A nanobody against a YCII-related domain

How does a binder grip a surface where acidic and basic side chains sit close together, with prolines and exposed backbone beside them? Burying a charge costs it its water, and a group that suits one neighbor may repel the next. This is the problem posed by our target, a YCII-related domain-containing protein from Actinomycetes, of which we may be seeing a single domain. Every structure and binding effect here is predicted by computation, not measured.

The target: MATFAVTYTYSDATTAGRDEHRPRHVEFLKSVFEEGLLVKSGPFGPEEAPGALLIIKGENKVEVETLMNRDPFHQNNLIDQREIRQWNIFFGADQN

The starting binder, a 112-residue nanobody: EVQLVESGGGLVQAGGSLRLSCVASGIIDDLIIMAWYRQPPGNERDWVATIRGGKTTYADSVKGRFTVSRDNAKNTLYLQMNSLEPEDTATYYCWDDRRAIWGQGTLVTVSS

The predicted pose of the binder on its target:
């Protein structure tokens, strides 16, 4: 089981759409968390470009991509850029 | 455990106004995105308005007529509804994004 860093970049043009779909997006993330596949997630701070970081477990990039395609933000074209990169943890690997 | 309790719904004639309240049993602050949704009879739940920090967004169908606001000192979210139309008839729900919880809903009926 590998760990992946998933980053979302948002534009201001999709703010209303994201607000509209936010409960379904949060319910999706909660389900992935309850399955043990979402380690941590959250939006970047207010001083940063709008976006989010999600730390996801999966066997490979294709599996993580398929899982994340279920995100209502993705399904409704509300994400300007999504990057999925395998993340090798050197420090903090045994921390909860 | 945080709970959300909506109130202020009722029967109102078209053109009238209502103010809904949603009281949280825990702290709400500017870091928490809060929103109103509504479910018309026999239909899916539709987004109405969201507040994040000091910024607000609205569905096109209510823009200019509804205003969302919050009073963090009272842990309360408000929805001021003006110029009500029969199409605004629905159960209105409060949503706390951080906790992924809904309130129980308050029914608004707008008669023609």
């Amino acid at each position: 089981m590998a760990t992946f860093a998933v980053t979302y970049t948002y534009s201001d043009a999709t703010t209303a759409g994201r607000d509209e779909h936010r409960p379904r997006h949060v319910e999706f993330l909660k389900s992935v968390f309850e399955e043990g596949l979402l380690v941590k997630s959250g939006p970047f701070g207010p001083e940063e470009a709008p976006g989010a970081l999600l730390i996801i477990k999966g066997e490979n990039k294709v599996e993580v991509e398929t899982l994340m395609n279920r995100d209502p933000f993705h399904q409704n074209n509300l994400i300007d850029q999504r990057e999925i990169r395998q993340w090798n943890i050197f420090f903090g690997a045994d921390q909860n | 455990e945080v709970q959300l309790v909506e109130s202020g719904g009722g029967l109102v004639q078209a053109g009238g106004s209502l103010r809904l309240s949603c009281v949280a049993s825990g702290i709400i602050d500017d870091l928490i995105i809060m929103a109103w949704y509504r479910q018309p009879p026999g239909n899916e739940r539709d987004w109405v308005a969201t507040i994040r920090g000091g910024k607000t967004t609205y569905a096109d169908s209510v823009k200019g007529r509804f205003t969302v606001s919050r009073d963090n000192a009272k842990n309360t979210l408000y929805l001021q509804m003006n110029s009500l139309e029969p199409e605004d008839t629905a159960t209105y729900y409060c949503w706390d994004d951080r906790r992924a919880i809904w309130g129980q809903g308050t029914l608004v009926t707008v008669s023609s």

Numbering is sequential along each chain and follows no antibody scheme. At the outset, the binder's framework lies against a helical stretch of the target: W47 against A16, D19 and E20, and Y37 and W102 against P23, with Y37 also hydrogen-bonding to the D19 backbone. The CDRs gather around target D19, R22, P23 and V26. Each step alters the best design so far, the incumbent, and is judged against it.

1. T50Y is predicted to destabilize the complex severely. Binder T50, in CDR2, rests against target D19, and with tyrosine there the model cannot place the nanobody reliably. The ring is probably too large for the space.

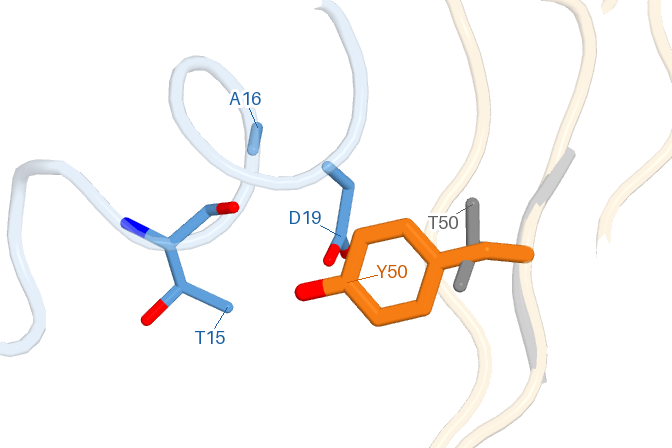
T50Y laid onto the earlier pose near target T15, A16 and D19, with the old side chain gray, the new one orange and the target's residues blue. Throughout, dashed lines are the polar contacts of just the one model drawn; only those that persist from model to model count as bonds in the text.

2. D97N+A100R is expected to reduce affinity sharply. In CDR3, D97 lies against target R22 and A100 grazes V26; the variant has no dependable pose. Removing an acid and adding a base near an arginine could be costly, but we cannot apportion the blame.

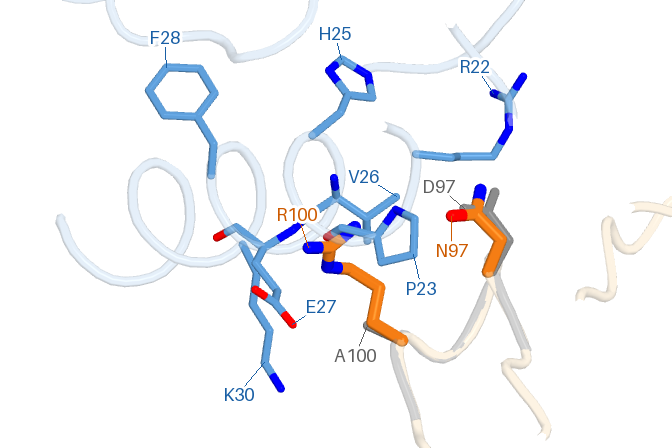
D97N+A100R laid onto the earlier pose, with target R22, P23, V26 and nearby residues.

3. R52L is inferior by the score. Binder R52, in CDR2, sits near the like charge of target R22, so removing it might seem helpful. Yet the leucine variant's pose is uncertain, which suggests that arginine offers something leucine cannot.

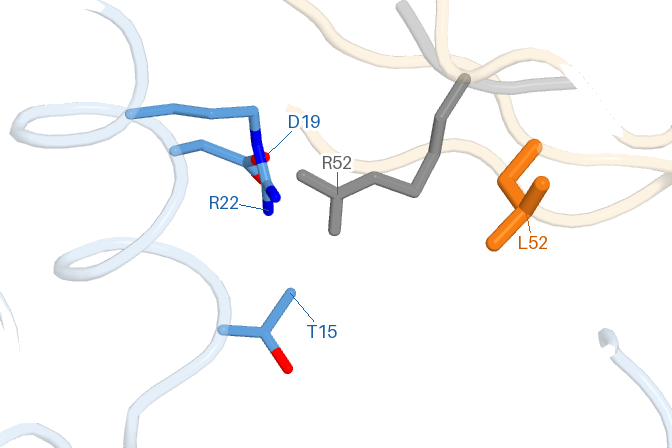
R52L with target T15, D19 and R22.

4. With T50D, binding is predicted to weaken greatly. A carboxylate replaces the threonine touching target D19, and no convincing pose emerges. Repulsion between the two acids is a likely cause.

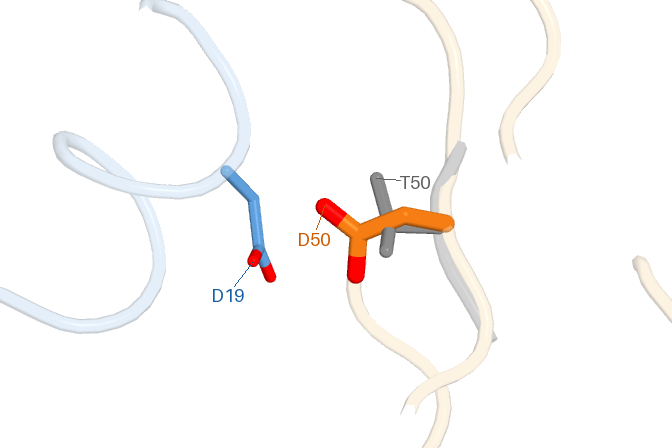
T50D laid onto the earlier pose beside target D19.

5. R52E is predicted to destabilize the complex greatly. Reversing the charge could in principle attract target R22, but the binder finds no reliable placement. Target D19 is also nearby and may repel the glutamate.

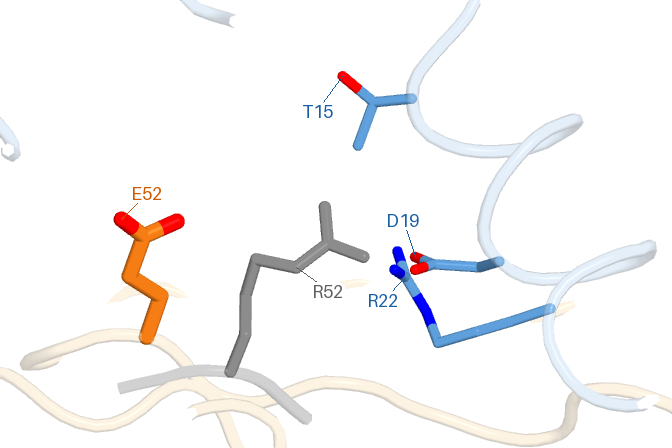
R52E with target T15, D19 and R22.

6. I33L+T50I proves far inferior by the score. I33, in CDR1, lies against target R22, and T50 against D19; afterward, the pose is unresolved. Isoleucine would put extra hydrocarbon beside an acid, though the reshaping at 33 could matter as well.

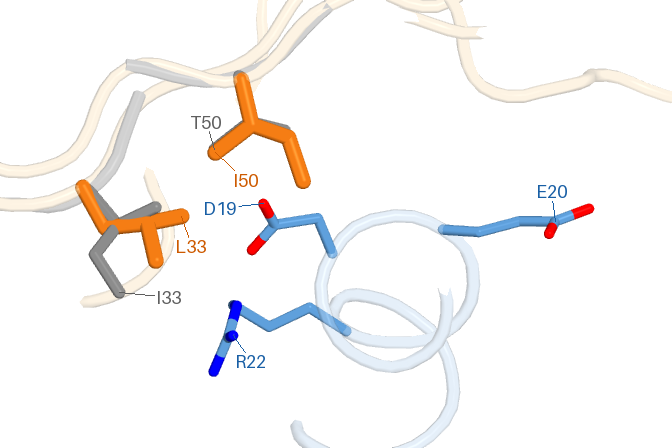
I33L+T50I laid onto the earlier pose, with target D19, E20 and R22.

7. T50A is expected to leave affinity essentially unchanged. Alanine still touches target D19, while binder L31 picks up P46 and binder T57 picks up T15 and A16. A smaller side chain apparently fits, but the added contacts bring no net gain, and the starting design remains the incumbent.

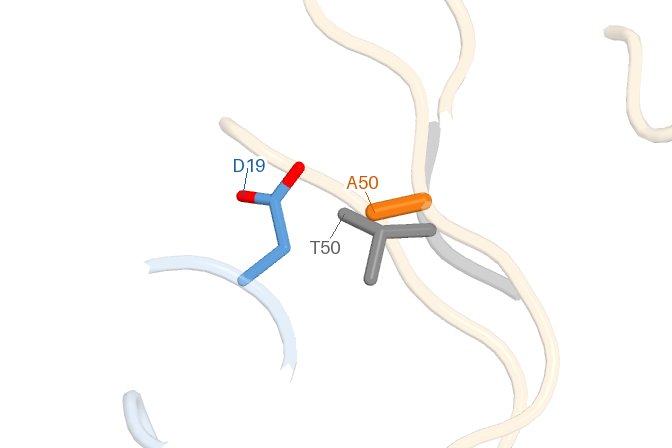
T50A beside target D19.

8. D30N+T57A is predicted to strengthen binding, and becomes the incumbent. Position 30, in CDR1, has no lasting target contact either way. In CDR2, T57 gives up its hydrogen bond to target D19, leaving an alanine that only brushes T15 and D19. Binder T50 now hydrogen-bonds to D19 instead. That handover may help, but neither substitution is tested alone.

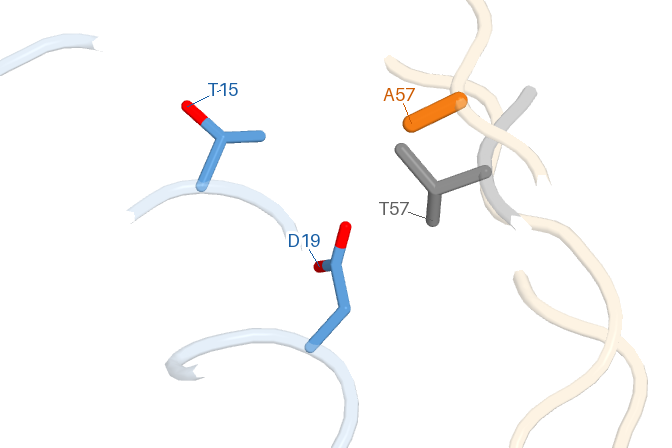
T57A with target T15 and D19.

9. T50Y, on this new background, is expected to reduce affinity drastically. Threonine here both touches and hydrogen-bonds to target D19, whereas tyrosine again yields no trustworthy pose. Trimming position 57 seems not to have made room for a ring.

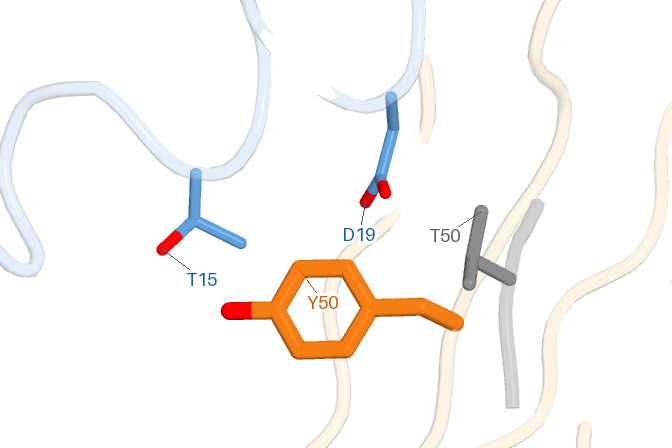
T50Y with target T15 and D19.

10. For W95M, the prediction is much weaker binding. This CDR3 tryptophan covers target P23 and V26, and with methionine the pose becomes uncertain. A thin, flexible chain presumably cannot replace a broad ring on that nonpolar patch.

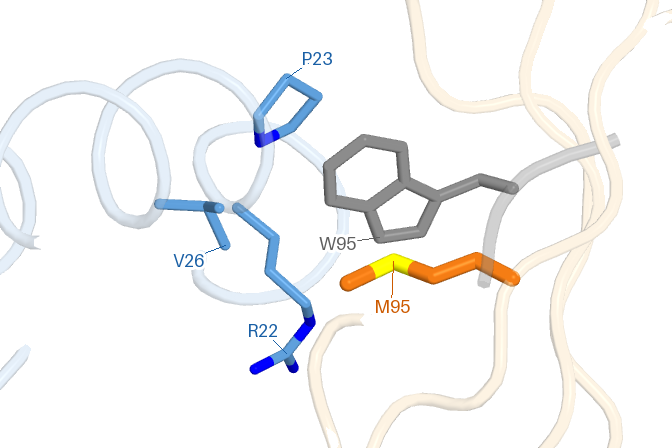
W95M with target R22, P23 and V26.

11. I33V+R52V is far inferior by the score. Before the change, binder I33 leans on target R22, and R52 lies near both R18 and R22. The two valines give no dependable pose. Lost reach may outweigh any relief of repulsion, though their effects cannot be separated.

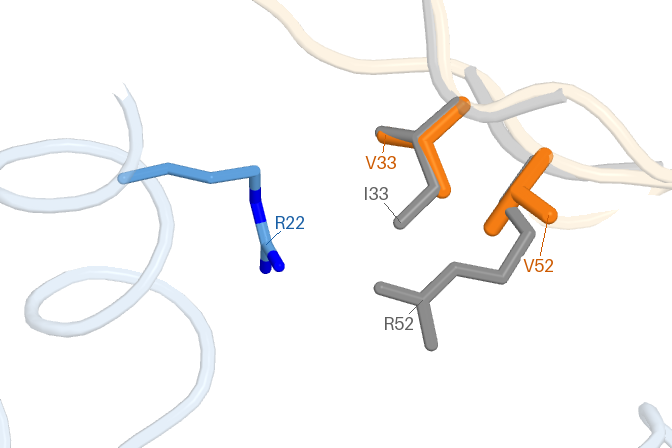
I33V+R52V laid onto the earlier pose beside target R22.

12. T50S is expected to enhance affinity, and is carried forward. Serine keeps the hydrogen bond to target D19 without threonine's packing against it. Around target R22, binder I33 loses contact, R52 moves in and D97 forms a salt bridge. Shedding a methyl while keeping the hydroxyl may let the interface settle more comfortably.

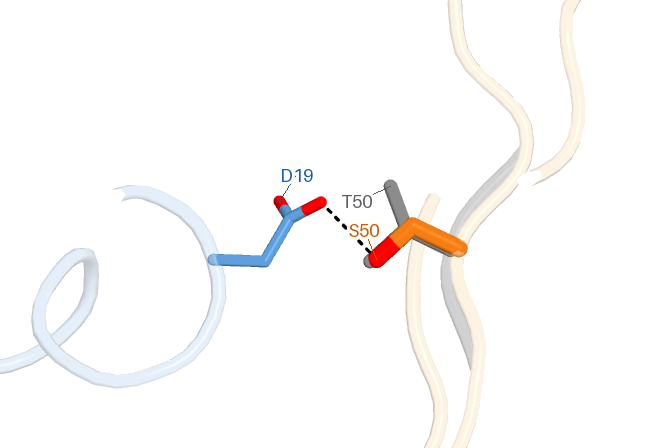
T50S beside target D19.

13. R52Y is predicted to stabilize the complex, and joins the incumbent. The outgoing arginine forms a salt bridge with target D19, perhaps what leucine and glutamate lacked, but also presses against the like-charged R22. Tyrosine instead hydrogen-bonds to the backbone of target F44 and lies on G45 and P46. Binder L31 gains P46 and I33 regains R22, while D97 loses its salt bridge. The likely lesson is that removing the repulsion pays when the replacement finds a grip of its own.

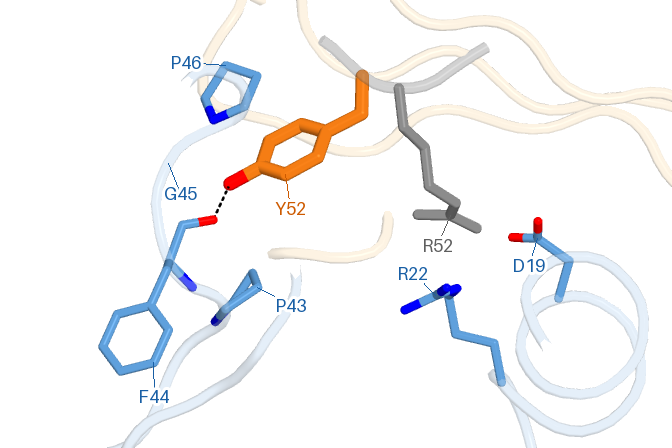
R52Y with target D19, R22 and P43 through P46.

14. K55F is predicted to weaken binding substantially. This CDR2 lysine only skims target P46 and E48, yet phenylalanine leaves the pose in doubt. A positive charge near E48 may be useful, but such light contacts do not explain so large a loss.

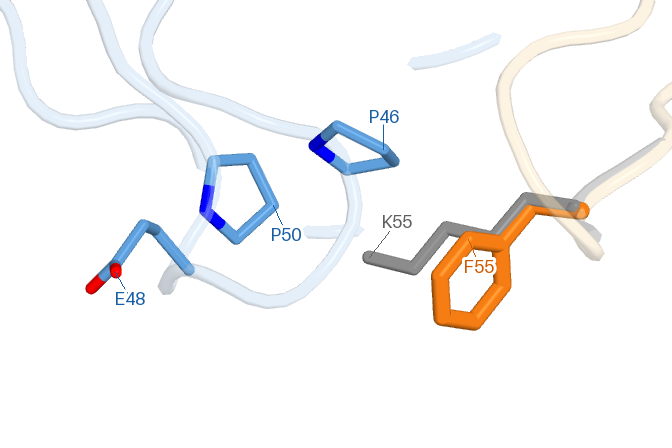
K55F laid onto the earlier pose, with target P46, E48 and P50.

15. Y52P is expected to reduce affinity steeply. Proline cannot supply tyrosine's hydrogen bond to target F44 or its broad cover of G45 and P46, and no reliable pose remains. It may also distort CDR2.

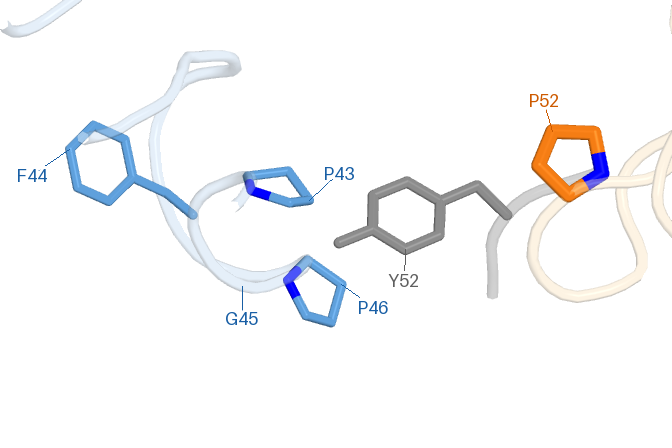
Y52P with target P43 through P46.

16. G53M comes out far inferior by the score. In CDR2, glycine hardly meets target P46, whereas methionine rests on it. But binder L31 loses P46, and Y52 loses both G45 and P46. The new side chain seems to displace more useful packing than it adds.

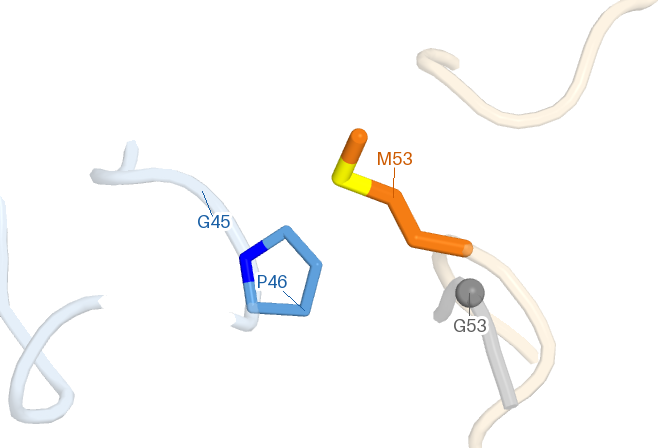
G53M with target G45 and P46.

The best design overall is the incumbent from step 13, carrying D30N+T50S+R52Y+T57A. It is far superior to the start by the score, and its interface is predicted with confidence.

Its sequence: EVQLVESGGGLVQAGGSLRLSCVASGIIDNLIIMAWYRQPPGNERDWVASIYGGKTAYADSVKGRFTVSRDNAKNTLYLQMNSLEPEDTATYYCWDDRRAIWGQGTLVTVSS

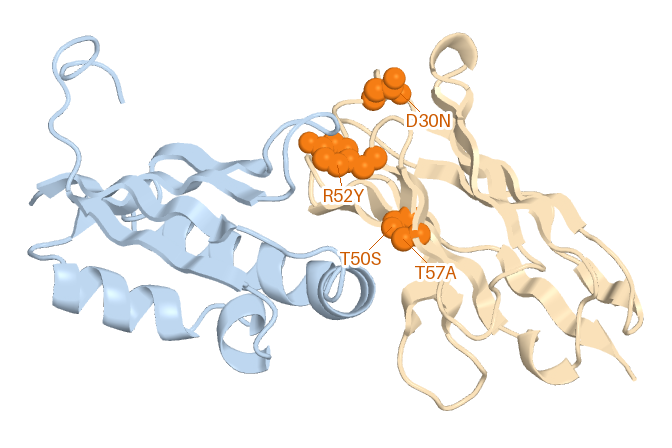
The whole final complex, with the target pale blue, the binder pale orange and the side chains that differ from the start as orange spheres.

So what does this target want? The predictions favor aromatic cover of its helical surface: binder W95 on P23 and V26, supported by the framework's Y37, W47 and W102, which go untested. Facing target D19, position 50 does best small and neutral, ideally with serine's hydroxyl. At 52, the favored residue is tyrosine, which reaches the backbone of target F44 and shares the G45–P46 loop surface with binder L31. Binder I33 and D97 flank target R22 and seem worth keeping, though each is changed only in a pair; likewise, N30 and A57 are supported only together. The predictions argue against a ring or an acid at 50, leucine, glutamate or proline at 52, methionine at 53 or 95, and phenylalanine in place of K55.